The target is Protein yippee-like from Trypanozoon, and the site is a surface made mostly of loops, with a few strand and helix residues.

Target sequence: MVQRIRVLHCGVDSYGCGHCGAYFCDKSDVISRNFNGKFGKAYLVSRCFNFYFGPAEEKELMTGKHIVRDAFCSNCDSYFGWTYDFAYEDKERYKVSRFVVERQLLQAIAAGPAAGS

The binder is an antibody Fv, starting as: VH: DVQLQESGPSLVKPSQTLSLTCSVTGDSITSRSWSWIRKFPGNRLEYMGYVNSRGEASYNPSLKSRISITRDTSKNQYYLDLNSVTTEDTATYYCANGRLDYWGQGTLVTVSA VL: DIVLTQSPATLSVTPGNSVSLSCRASQSVSIFLHWYQQKSHESPRLLIKYAMVLESGIPSRFSGSGSGTDFTLSINSVETEDFGMYFCQQNYNNQYTFGGGTKLEIK

Predicted starting complex, target first:
Amino acid sequence: MVQRIRVLHCGVDSYGCGHCGAYFCDKSDVISRNFNGKFGKAYLVSRCFNFYFGPAEEKELMTGKHIVRDAFCSNCDSYFGWTYDFAYEDKERYKVSRFVVERQLLQAIAAGPAAGS
Amino acid sequence: DVQLQESGPSLVKPSQTLSLTCSVTGDSITSRSWSWIRKFPGNRLEYMGYVNSRGEASYNPSLKSRISITRDTSKNQYYLDLNSVTTEDTATYYCANGRLDYWGQGTLVTVSA
Amino acid sequence: DIVLTQSPATLSVTPGNSVSLSCRASQSVSIFLHWYQQKSHESPRLLIKYAMVLESGIPSRFSGSGSGTDFTLSINSVETEDFGMYFCQQNYNNQYTFGGGTKLEIK
């Protein structure tokens, strides 16, 4: 069991859980938009909040063998992406400890006047 | 192998509080979110709300003034309290996990004078 | 509120034939649409999540399709254990609603 700290964020444009709106990451945390997941377009992001991991699994991906874990919203348990624990190919190691978030499973959260005013 | 079991009274009088318990085995209630759903006569289902892994609750707005979902982590149980019931609250009440892939057996609660 | 309308209300079928069940949302729910089966005296059972992903342990004769407002559950070669109620459910953007259900019964 892993305890998760609730992180609230405001004042910047961000992505959150498509189901419950929990904050996941800032739009500025997106490293690459050239990823694909189970539900189409996915983004590589440098950090996420308000999540927990599923079990580690070894997977043969198009870019080689990796160890990955699914990522779930800590507020509502919705799947939203995965993380790379390990990449067997050296050129893929830039992904380790980063997240892929499934764009269709997110909602955009605008930085509104109420967030800082 | 998560198992959920509802318990509580089968008959409640109007204006009273309906109180139900869900006992969870095979998982810790602090590791995920847990839901209450009810099914009215005529097969209409209504999502009532959930409590998350931190103990924070979220409710269906139609019930917001009358509903409370809480938990006791030492007993691995979570609870439904529905205040000021009427005969329109007669339904089969289910507990389920947050993803709604594990459900209890359901318990029929009748609200009648 | 997002309303889910299921059709038909009742569907009579001879085992071995294939059927499709419709669920329409009053506004887009993206892919946040899920399908449940409920047989007499049983709890609901999740069949399809996120419009098209088959839940573990569910027979491959079940499939789902759609996004946005129009969704379909298909059962290829209906078996006798498939008779019962089928519900769609959405959980998009802090809302949870169920459809009114389709009863699948033997012809």

Binder residues carry HC (heavy chain) or LC (light chain), numbered sequentially along each chain; unprefixed residues are the target's. Every structure and outcome here is computed, and none comes from an experiment.

Initially, the HC loops make mostly polar contacts with S74, N75, D77 and R6, while the LC loops surround G18 and H19 and cover hydrophobic F39 and L105. Each mutant is made from, and compared with, the best design so far, called the working design.

With LC F32->Y + LC N91->K in place, the binder is predicted to fall far below the working design. LC F32 originally rests on G18, H19 and L105, and LC N91 packs and hydrogen-bonds with H19. The mutant cannot be placed reliably, so contacts cannot tell us which mutation hurts.

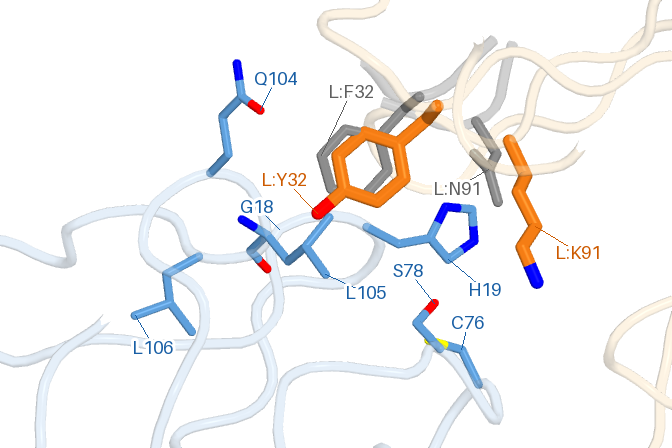
LC F32->Y + LC N91->K near G18, H19 and L105, with old side chains gray, new ones orange and target residues blue. These views use one predicted model apiece and draw its polar contacts as dashes; only those that persist from model to model count as bonds in the text.

For the HC N52->H + LC Y92->F mutant, predicted binding is far worse. Beforehand, HC N52 hydrogen-bonds to N75, while LC Y92 only grazes G18 and H19. A histidine ring may not fit where the amide does, but the pose is uncertain and neither mutation is isolated.

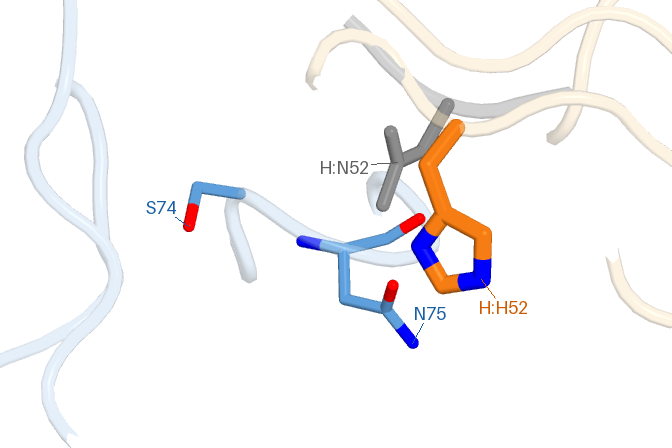
HC N52->H beside S74 and N75, overlaid on the earlier design's pose.

The HC G98->N + LC F32->L mutant, modelled with the target, is seemingly a stronger binder and becomes the working design. The leucine keeps G18 and H19 but gives up L105. The asparagine brushes C76, where glycine brushed C76 and D77. These contacts do not explain the gain, and neither mutation can claim it alone.

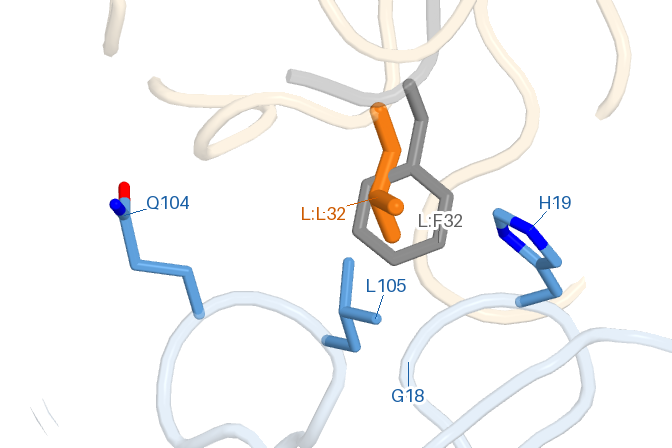
LC F32->L among G18, H19, Q104 and L105.

With LC Y96->W in place, the binder is predicted to outperform the working design by a wide margin, and the mutation is kept. In the preceding design, this CDR-L3 tyrosine only skims H19 and C76. Tryptophan packs against both and hydrogen-bonds to the H19 backbone, while LC Y50 also gains contact with H19. The larger indole probably bridges the two target loops, offering both a broad surface and an NH donor.

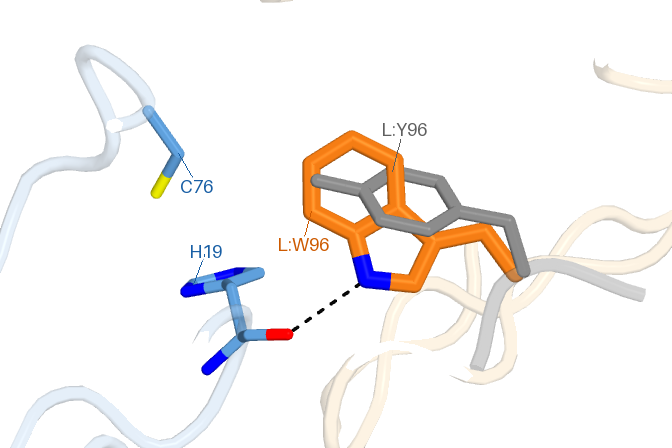
LC Y96->W with H19 and C76.

For the HC Y50->G + HC R99->I mutant, computed binding is much weaker. HC Y50 had hydrogen-bonded to N75 and leaned on N75 and C76. HC R99 had bonded to Y52 and the D77 backbone while lying against F72. Neither replacement holds a steady contact, and other HC packing along N75 to D77 disappears. Losing long, hydrogen-bonding side chains plausibly loosens this side, though their shares are unknown.

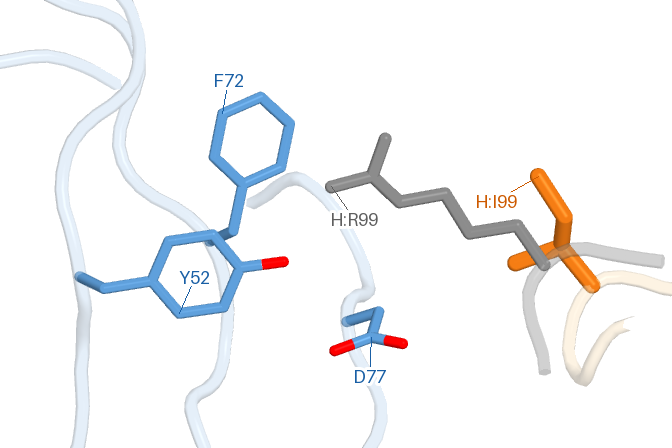
HC R99->I with Y52, F72 and D77.

The HC R32->G mutant appears in the model to be a weaker binder. The CDR-H1 arginine lies against Y52 and D77, whereas glycine scarcely reaches D77. Lost packing, and perhaps lost positive charge near the aspartate, could account for this.

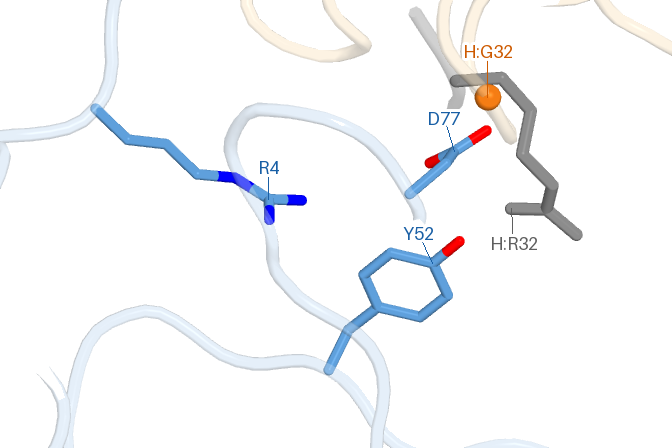
HC R32->G near R4, Y52 and D77.

With LC Y50->R in place, the binder is predicted to underperform the working design badly. Arginine keeps the tyrosine's contacts with F39 and L105 but trades H19 for Y79, and LC W96 loses its hydrogen bond to the H19 backbone. A charge on this hydrophobic patch may disturb the neighboring fit.

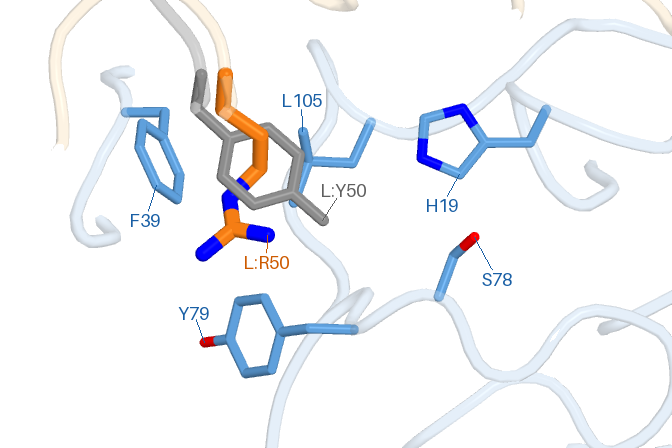
LC Y50->R among H19, F39, Y79 and L105.

For the LC N94->I mutant, the interface is expected to bind far worse. The asparagine makes a backbone-to-backbone hydrogen bond with H19 and sits against C20; isoleucine hardly meets either. Branching close to the main chain may shift CDR-L3, which is one way a side chain can undo a backbone bond.

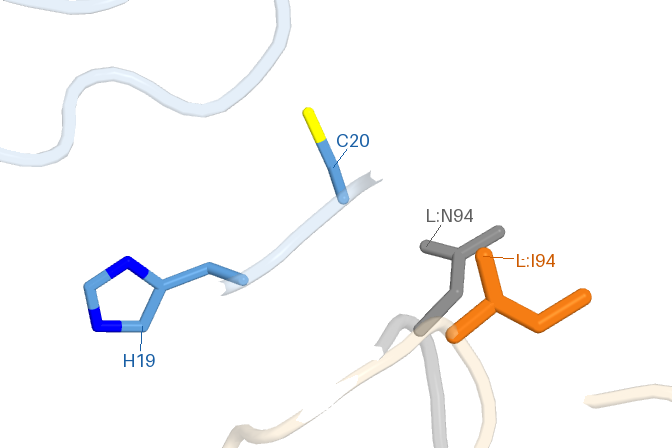
LC N94->I beside H19 and C20.

The HC S33->R + HC N52->T mutant is modelled as a far weaker binder. HC S33 normally nestles against C76 and hydrogen-bonds with N75 and D77, while HC N52 also holds N75. No dependable pose emerges for the mutant. Arginine may crowd this spot, but the threonine could also contribute.

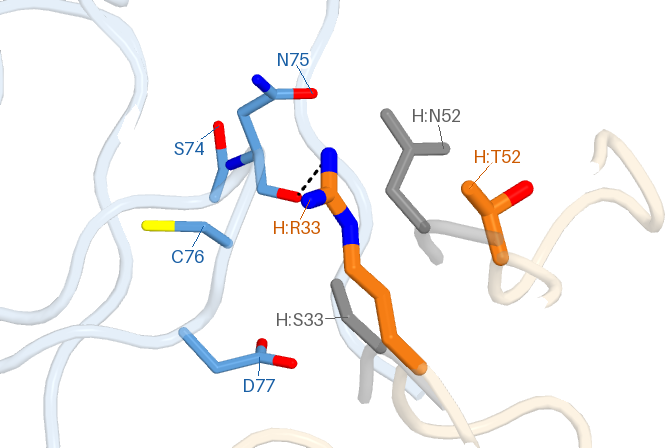
HC S33->R + HC N52->T along S74, N75, C76 and D77.

With LC N94->F in place, the binder is predicted to trail the working design. Phenylalanine preserves both the backbone bond to H19 and the packing on C20. That may be why it costs less than isoleucine, but the contacts leave the loss itself unexplained.

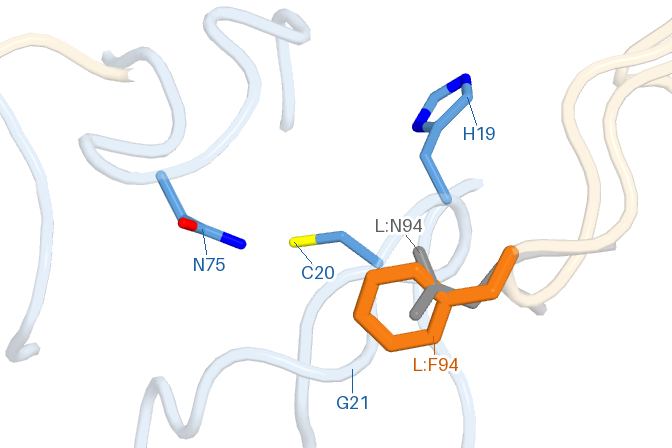
LC N94->F near H19, C20, G21 and N75.

For the LC Y50->G mutant, predicted binding is about the same, and the working design keeps its tyrosine. The ring's packing on H19, F39 and L105 shrinks to a faint touch on F39, while LC L32 picks up L105, perhaps compensating. Set beside the arginine mutant, this suggests that an unsuitable side chain here costs more than having none.

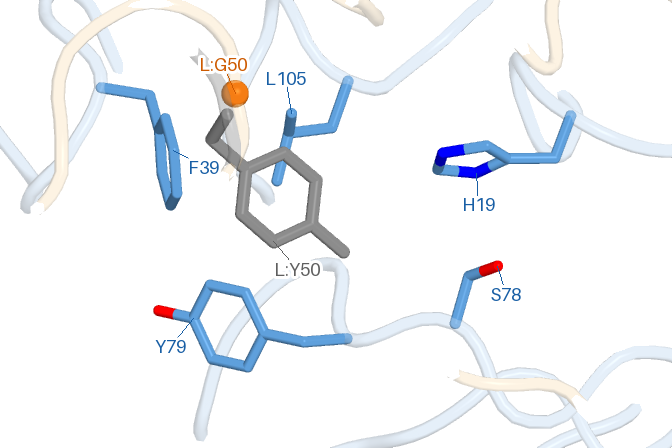
LC Y50->G with H19, F39 and L105.

The LC L32->N + LC V53->L mutant, modelled in the complex, looks a much weaker binder. LC L53 still meets F39, but LC N32 leaves G18 and H19 and only grazes Q104 and L105. Although LC Y92 gains G18, LC Y50 loses H19, and LC N93 loses its bonds to H19 and Q107. Replacing nonpolar packing with a polar amide is a plausible cause, though it is not tested alone.

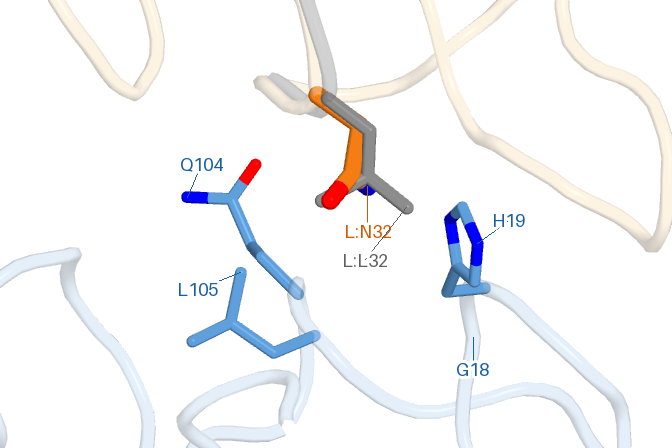
LC L32->N among G18, H19, Q104 and L105.

With HC S53->I in place, the binder is predicted to roughly match the working design, which stays unchanged. Isoleucine settles against S74, which serine only skims, and HC R54 gains packing on R4. Added contact evidently need not improve a prediction.

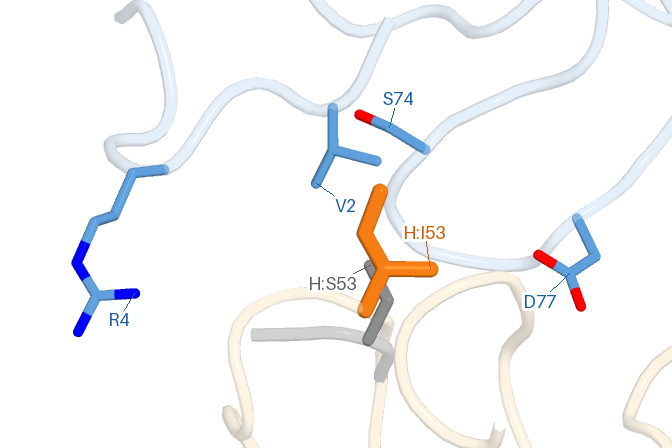
HC S53->I near R4, S74 and D77.

For the HC S33->K mutant, computed binding is far worse. Serine's close fit along N75, C76 and D77 gives way to a complex that cannot be modelled with confidence. This mutation stands alone and, in line with the earlier arginine, suggests that a long, positive side chain does not fit here, even beside acidic D77.

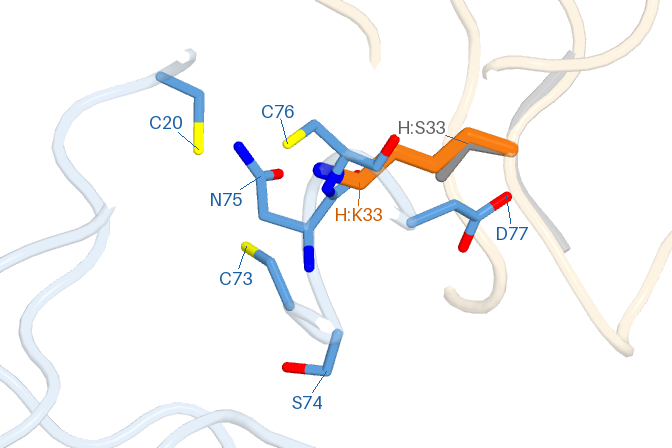
HC S33->K near N75, C76 and D77, overlaid on the earlier design's pose.

The HC Y50->H + LC V53->M mutant is, as modelled, a far weaker binder. Histidine hydrogen-bonds to the N75 backbone but lacks tyrosine's packing on N75 and C76, and methionine adds K38 to valine's contact with F39. HC R54 gains packing on R4 and LC L32 on L105, yet LC W96 loses its bond to H19. The central losses may outweigh the outer gains, though the mutations cannot be separated.

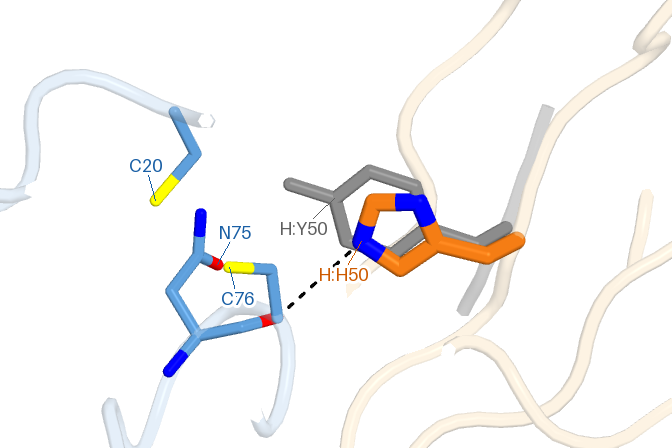
HC Y50->H with C20, N75 and C76.

With LC N93->R in place, the binder is predicted to underperform the working design. The backbone bonds to G18 and H19 survive, but the hydrogen bond to Q107 becomes simple packing. The shorter amide probably suits that glutamine better.

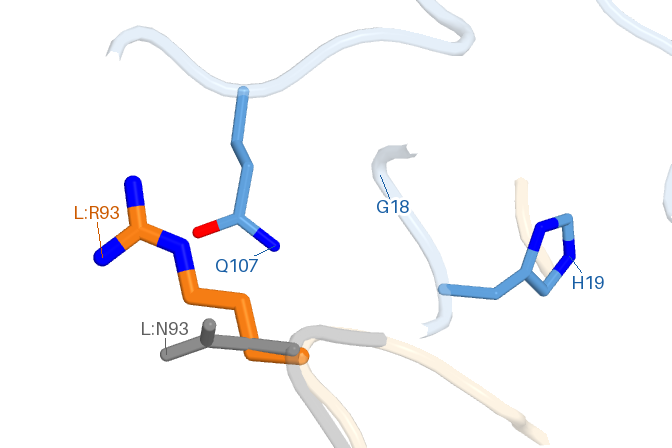
LC N93->R beside G18, H19 and Q107.

The best design overall carries HC G98->N + LC F32->L + LC Y96->W. It is predicted to bind far better than the start, with moderate confidence in its modelled interface, where HC N98 now hydrogen-bonds to the C76 backbone.

Final sequence: VH: DVQLQESGPSLVKPSQTLSLTCSVTGDSITSRSWSWIRKFPGNRLEYMGYVNSRGEASYNPSLKSRISITRDTSKNQYYLDLNSVTTEDTATYYCANNRLDYWGQGTLVTVSA VL: DIVLTQSPATLSVTPGNSVSLSCRASQSVSILLHWYQQKSHESPRLLIKYAMVLESGIPSRFSGSGSGTDFTLSINSVETEDFGMYFCQQNYNNQWTFGGGTKLEIK

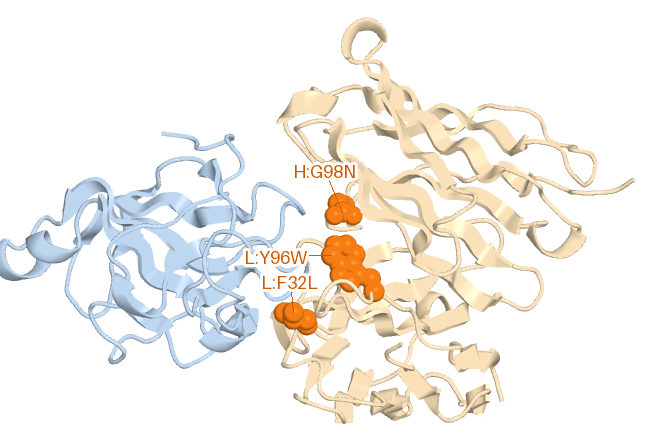
The whole final complex, with the target pale blue, the binder pale orange and side chains that differ from the start as orange spheres.

The predictions favor a binder that holds both the H19 loop and the N75 to D77 stretch, with tryptophan at LC 96 bridging them. Around H19, they favor asparagines at LC 93 and LC 94 with their backbone bonds intact, and nonpolar leucine at LC 32, whose benefit is seen only alongside HC N98. Along N75 to D77, they favor small serine at HC 33 and arginine at HC 32; paired mutations also support keeping the hydrogen-bonding HC Y50, HC N52 and HC R99. HC 53 tolerates isoleucine, and LC 50 can lose its ring. The changes to avoid, by these predictions, are long positive side chains at HC 33, LC 50 or LC 93, bulky hydrophobic ones at LC 94, and stripping away the HC side chains that reach N75 and D77.